Mutating a minibinder against a Rieske protein

The target was a Rieske (2Fe-2S) protein from Actinomycetota, possibly a single domain of it.

Target sequence: MSEGVSEAMEDWTPSGVAGADLVDGKPVRATIGAIDVFLCRLGDRLFALDNRCNHMGGPLHRGVVKGGPQPTVTCPVHGSIFWLADGRLIRGPASRPQPAYEIRVNGGMIEVRSSPRPT

Starting binder sequence: NAAEAFREALADEFYELPRELIKRTDDPEYIRERHRIASEFLGADQRGDAEGMIRAYRELLELAQ

The two are predicted to dock like this:
């Protein structure tokens, strides 16, 4: 019997994606346990969101990223738009912010952690 | 496995096509059709239904013409 429940994402958790493998402006999906995580790099900034759009589960990593000082992602299914920095909803049909994760590179590996901030 | 890899490759193709088409029209009827097709594709993918995904992809290709 597994002795523990998953401690997923309360501590820094490896994504399996090397920071060097992120192409600027081209998001990827990383599956971490039961969670799909959207990962994106823009210059020296890194962003992580829940990959499943909260409207109907659309795959955000297949959406359109717009760069700039306030970068966004647009879901490819129905066009909901979220800020990359914190998942704030800019335009529906989604009705809630997308969950955002803390993100860093450790030993070349991208790691993520659940944010304690409500959104 | 090979079935999952096939669906992932099909999804890559499907979602890349609307990215190209966004620049061509913002006609509300075209957008509505694109969203309907994308909903069908997403639902099929969530069910593991590769044939449903292929049908939606064909619809998207027809819409792109």
């Amino acid at each position: 019997m597994s002795e523990g429940v998953s401690e997923a994402m309360e501590d820094w958790t490896p994504s399996g994606v090397a920071g060097a493998d992120l192409v600027d402006g081209k998001p990827v999906r990383a599956t971490i346990g039961a969670i799909d995580v959207f990962l994106c790099r823009l210059g020296d900034r890194l962003f992580a969101l829940d990959n499943r759009c909260n409207h109907m589960g659309g795959p955000l990593h297949r959406g359109v990223v717009k760069g700039g000082p306030q970068p966004t992602v647009t879901c490819p299914v129905h066009g909901s738009i979220f800020w990359l920095a914190d998942g704030r909803l800019i335009r529906g049909p989604a009705s809630r912010p997308q969950p955002a994760y803390e993100i860093r590179v450790n030993g070349g590996m991208i790691e993520v952690r659940s944010s304690p901030r409500p959104t | 496995n090979a079935a999952e890899a096939f669906r992932e490759a099909l999804a890559d193709e499907f979602y890349e096509l609307p990215r190209e088409l966004i620049k061509r029209t913002d006609d509300p009827e075209y957008i509505r059709e694109r969203h309907r097709i994308a909903s069908e594709f997403l639902g099929a993918d969530q069910r593991g239904d590769a044939e449903g995904m292929i049908r939606a992809y064909r619809e998207l290709l027809e819409l792109a013409q």

All structures and effects on binding described here were computed, and none was measured in a laboratory.

The first candidate, Y15K, was expected to weaken binding greatly. Tyr15, in the binder's first helix, had rested against the target's Pro59, Arg62, Pro76 and Val77. With lysine there, the binder could not be placed reliably, so its new contacts were unknown. A broad aromatic ring probably suited this largely nonpolar patch better than a thin chain that brought positive charge near Arg62. The starting binder remained the working design.

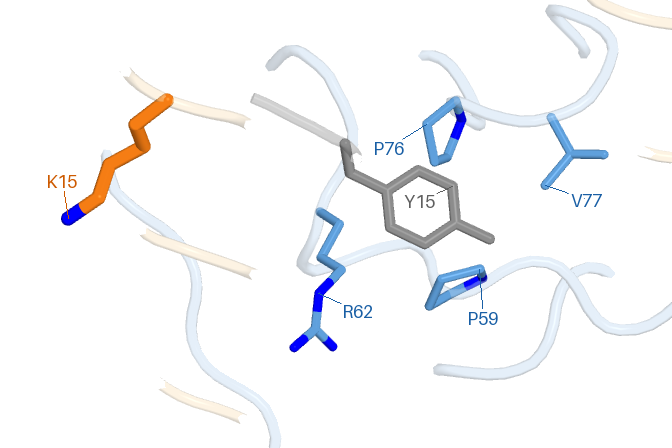
Y15K, laid onto the earlier pose beside target Pro59, Arg62, Pro76 and Val77, with the old side chain gray, the new one orange and the target's residues blue. Dashes in these pictures mark polar contacts in a single prediction; the text follows the consensus of the predictions, so the two can differ.

The predicted effect of Q46L was weaker binding. Gln46, in the binder's second helix, had formed a hydrogen bond with the backbone of target Met56. Leucine, which has no polar side-chain group, made no lasting contact. Elsewhere, binder Tyr15 lost touch with target Val77, and binder Arg19 lost its hydrogen bonds to the backbone of target Arg62 and Gly63. The glutamine may therefore have helped steady the whole pose, and it was kept.

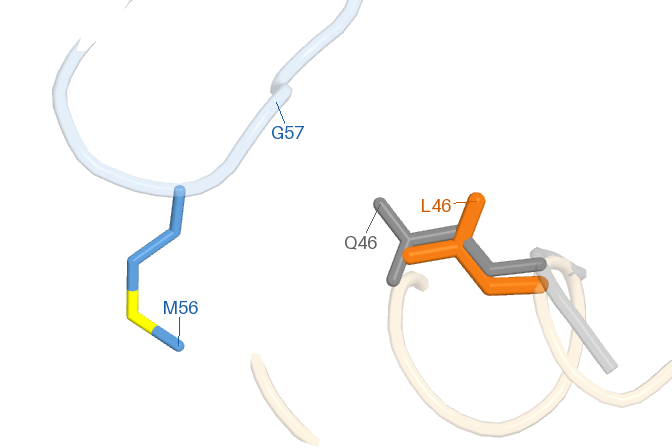
Q46L beside target Met56 and Gly57.

The I22M variant was predicted to keep roughly the affinity of the working design. Neither isoleucine nor methionine at this first-helix position touched the target consistently, so exchanging one nonpolar chain for another apparently mattered little. The working design stayed as it was.

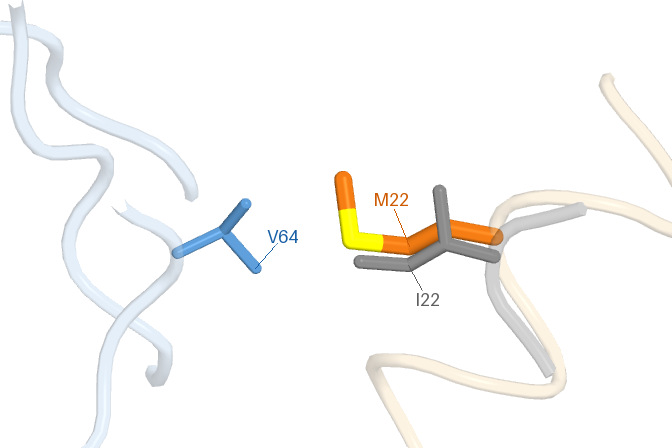
I22M with target Val64.

When P18N was compared with the working design, its predicted binding was judged better. Pro18, in the binder's first helix, had made no persistent contact, whereas asparagine formed a hydrogen bond with the backbone of target Pro76. A proline backbone offers a carbonyl oxygen that a short amide can reach, and removing the binder's own proline may also have relaxed the helix. The gain came even though binder Tyr15 lost contact with target Val77 and binder Arg19 lost its bond to target Gly63. P18N entered the working design.

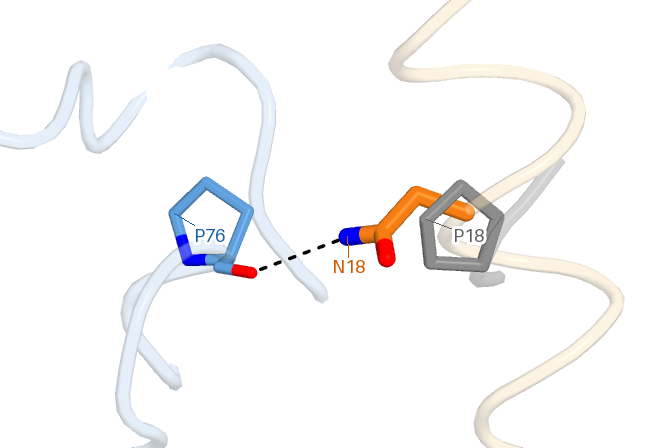
P18N beside target Pro76.

In the model, D12E/R19Y/L42D engaged the target far less strongly than the working design did. Binder Glu12 preserved the salt bridge that aspartate had made with target Arg62. Binder Tyr19 still touched target Val64 but lacked arginine's hydrogen bond to the Arg62 backbone. In the second helix, Leu42 had covered target Met56, Gly57, Gly58 and Val77, while aspartate reached only Val77. Placing a short, charged group on that uncharged surface was plausibly costly, although the individual effects could not be separated. The candidate was set aside.

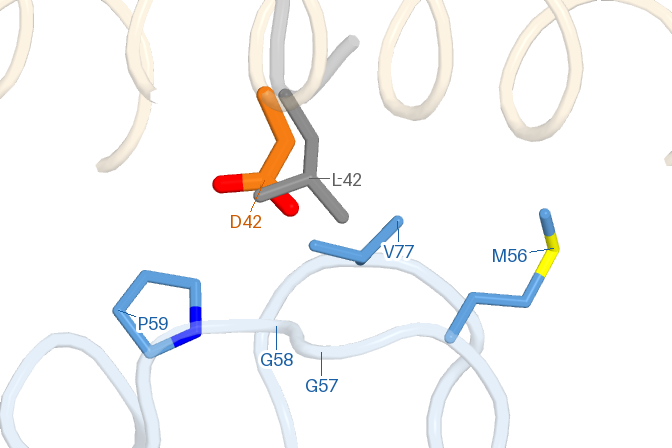
L42D beside target Met56, Gly57, Gly58, Pro59 and Val77.

With E8A/A38Q/S39Y made, the binder was predicted to bind worse. Binder Glu8 had formed salt bridges with target Arg29 and Arg62, whereas alanine only grazed Arg62. Binder Gln38 touched target Val77 as alanine had, and binder Tyr39 traded serine's hydrogen bond with target His78 for one with the backbone of target Met56.

The pose also shifted. Binder Glu4 and Ala11 met target Arg62, but binder Arg7 brought a like charge close to it. The binder's Asp12 salt bridge and its Asn18 and Arg19 hydrogen bonds disappeared. The new contacts apparently did not repay these losses, for which no single mutation could be blamed. None of the three was kept.

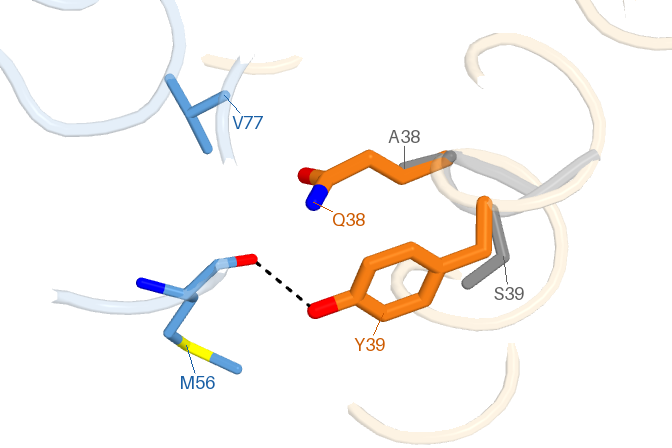
A38Q/S39Y with target Met56 and Val77, the old binder laid onto the new pose.

H35K was expected to improve binding. Lysine at this second-helix position lay against target His78, as histidine had, while neighboring binder Arg34 gained a hydrogen bond to the backbone of target Pro76. The benefit may have been indirect, with a long, flexible chain maintaining the His78 contact while letting its neighbor settle against the loop. H35K joined P18N in the working design.

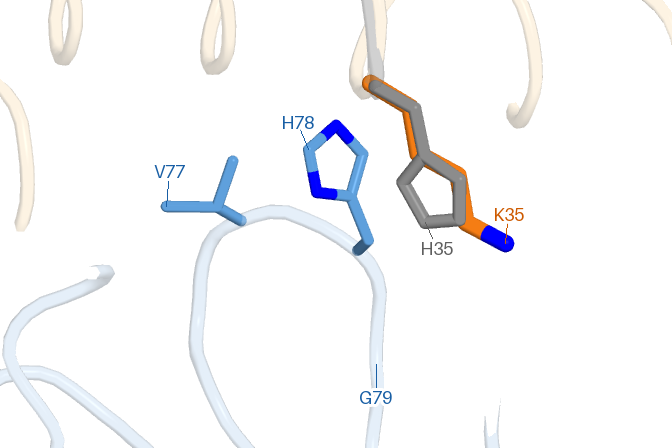
H35K beside target Val77, His78 and Gly79.

The computed effect of I22M/E40D/E59R was stronger binding. Binder Ile22 had by now just brushed target Pro76, and methionine spread across target Val64, Thr74 and Pro76. Binder positions 40 and 59, in the second and third helices, had no regular contact before or after. Binder Arg19 gained contact with target Gly63, binder Lys23 with target Val64, and binder Arg34 added a hydrogen bond to the backbone of target Val77.

Methionine's flexible, nonpolar chain seemed well suited to this patch, but I22M alone had made no clear predicted difference in the starting binder. Its surroundings or its companion mutations may have mattered, so it could not take sole credit. All three mutations were carried forward.

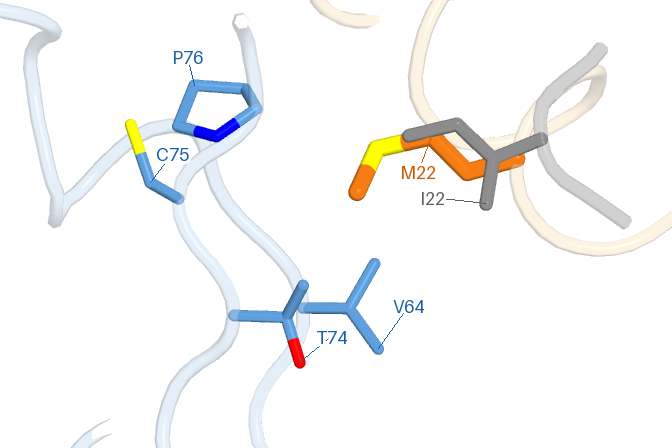
I22M beside target Val64, Thr74, Cys75 and Pro76.

The K23E variant was predicted to retain about the same affinity. In the binder's first helix, Lys23 had leaned on target Val64, and glutamate instead formed a salt bridge with target Lys66. Exposed charge pairs compete with water, so this one may only have made up for the contact it replaced. The working design kept Lys23.

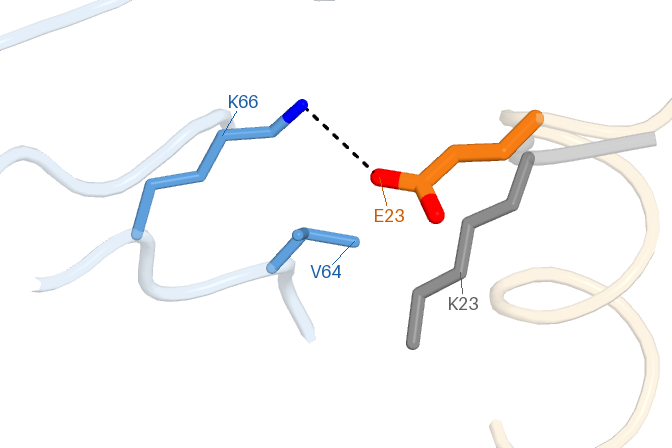
K23E beside target Val64 and Lys66.

Set against the working design, K35R was judged about equivalent in predicted binding. Binder Arg35 kept lysine's contact with target His78 and added a hydrogen bond to that residue's backbone, but it also approached the positively charged target Arg91. The repulsion may have offset the extra bond. Lys35 was retained.

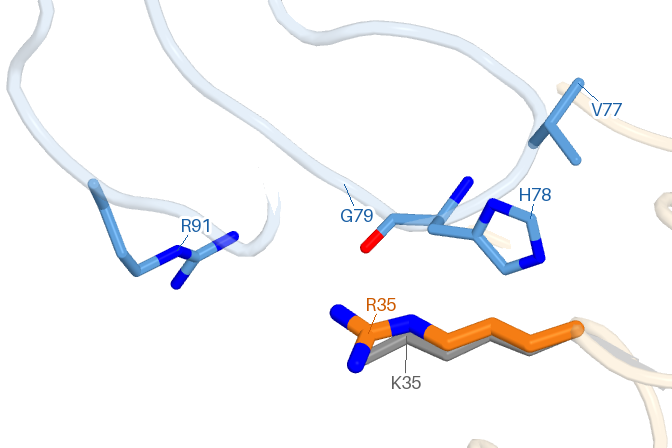
K35R beside target Val77, His78, Gly79 and Arg91.

The R34E variant was modelled as engaging the target much less strongly. Arg34, in the binder's second helix, had formed hydrogen bonds with the backbone of target Pro76 and Val77. Glutamate held no stable contact, and binder Lys23 also came away from target Val64. Arginine can donate hydrogen bonds to backbone carbonyls, whereas the shorter, negative glutamate cannot, which probably explained the loss. Arg34 stayed.

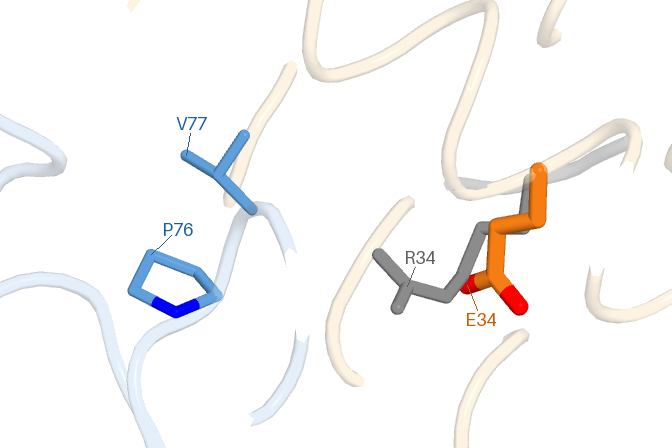
R34E beside target Pro76 and Val77.

If K35S was made, the prediction was for poorer binding. Binder Ser35 formed a hydrogen bond with the backbone of target Val77 but gave up lysine's contact with target His78. Binder Ser39 no longer nestled against His78 either, and binder Leu42 lost target Met56 and Gly57. Serine seemed too short to support the second helix's fit along the target, and the mutation was dropped.

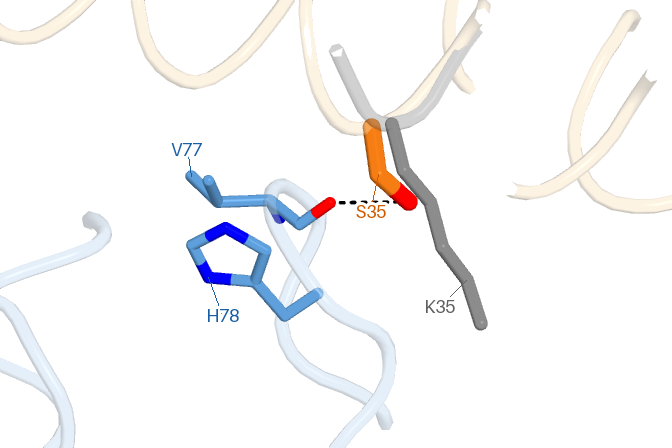
K35S beside target Val77 and His78.

D12E was expected to leave binding essentially as it was. Both acids at this first-helix position formed a salt bridge with target Arg62, whose flexible side chain could presumably accommodate either length. The working design kept Asp12.

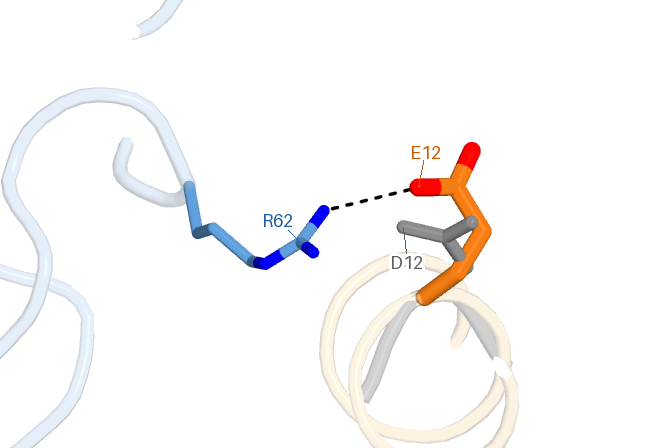
D12E beside target Arg62.

The predicted effect of E8Q/R19G/M22Y was far weaker binding. Binder Gln8 made a hydrogen bond with target Arg62 in place of glutamate's salt bridges to target Arg29 and Arg62. Binder Gly19 lost all of arginine's contacts with target Arg62, Gly63 and Val64, and glycine also tends to destabilize helices. Binder Tyr22 touched only target Thr74, where methionine had also reached Val64 and Pro76. Binder Lys23 slipped off target Val64, and binder Ser39 sat less closely against target His78. Each mutation could have contributed, and none was adopted.

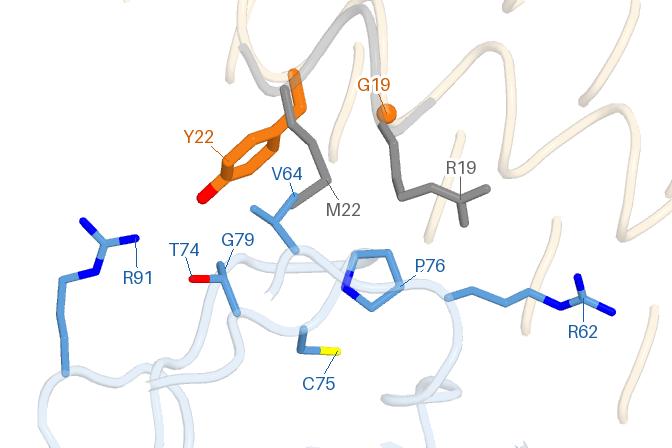
M22Y and R19G with target Arg62, Val64, Thr74, Cys75, Pro76, Gly79 and Arg91.

The G43L variant was predicted to hold roughly the working design's affinity. Gly43, in the binder's second helix, had made no sustained contact, whereas leucine reached target Met56. Binder Ser39, however, lost its close fit against target His78, so the added nonpolar contact may have been an even trade. Gly43 remained.

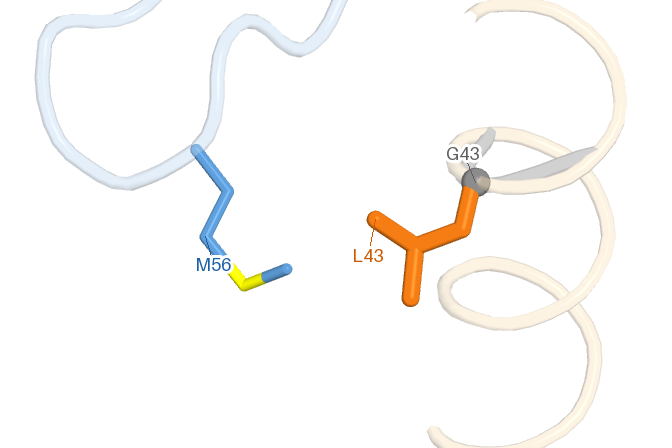
G43L beside target Met56.

On comparison with the working design, the predicted binding of K35Y was judged much worse. Binder Tyr35 touched target His78, as lysine had, and added a hydrogen bond to its backbone, while binder Arg34 lost its bond to target Val77. These changes hardly explained so large a drop, although a rigid ring may have fitted less well than a flexible, positive chain. Lys35 was kept.

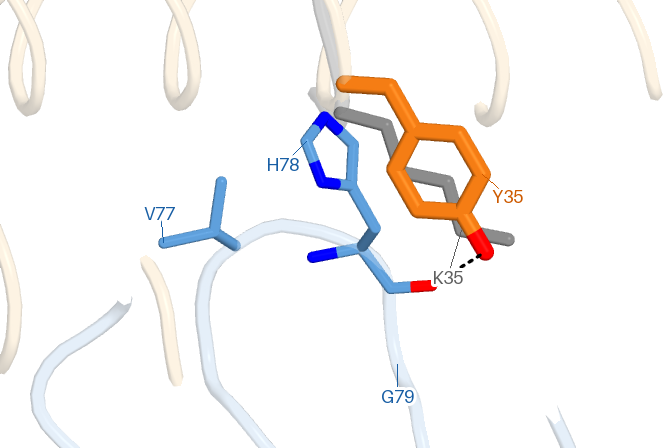
K35Y beside target Val77, His78 and Gly79.

The best design overall carried P18N/I22M/H35K/E40D/E59R. It was predicted to bind far better than the starting binder, and its interface was modelled with confidence.

Final binder sequence: NAAEAFREALADEFYELNRELMKRTDDPEYIRERKRIASDFLGADQRGDAEGMIRAYRRLLELAQ

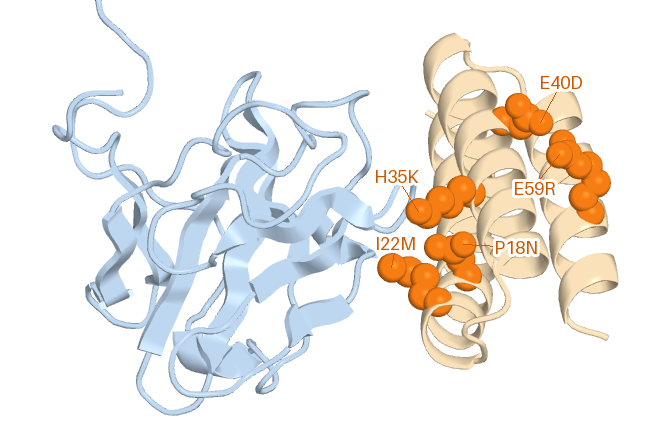
The whole final complex, with the target pale blue, the binder pale orange and the side chains that differ from the start as orange spheres.

Taken together, the predictions favored a binder that combined nonpolar contact with hydrogen bonds to the backbone of the target's loops. In the first helix, they favored acids at positions 8 and 12 facing target Arg62, with Glu8 also reaching target Arg29, and an aromatic Tyr15 over target Pro59, Arg62 and Pro76. Binder Asn18 supplied a short hydrogen-bond donor for target Pro76, Arg19 a long one for target Arg62, and Met22 a flexible cover for target Val64, Thr74 and Pro76. In the second helix, they favored Arg34 at the backbone of target Pro76 and Val77, lysine or arginine at 35 against target His78, and Gln46 at the backbone of target Met56. Small Ala38 and Ser39 and nonpolar Leu42 completed that face, though they, like Glu8 and Arg19, were only replaced in combinations.

The predictions argued against lysine at binder position 15, glutamate at 34, serine or tyrosine at 35, and leucine at 46. They tolerated glutamate at 12 or 23 and leucine at 43, and they did not reliably reward a new contact when an existing one was lost.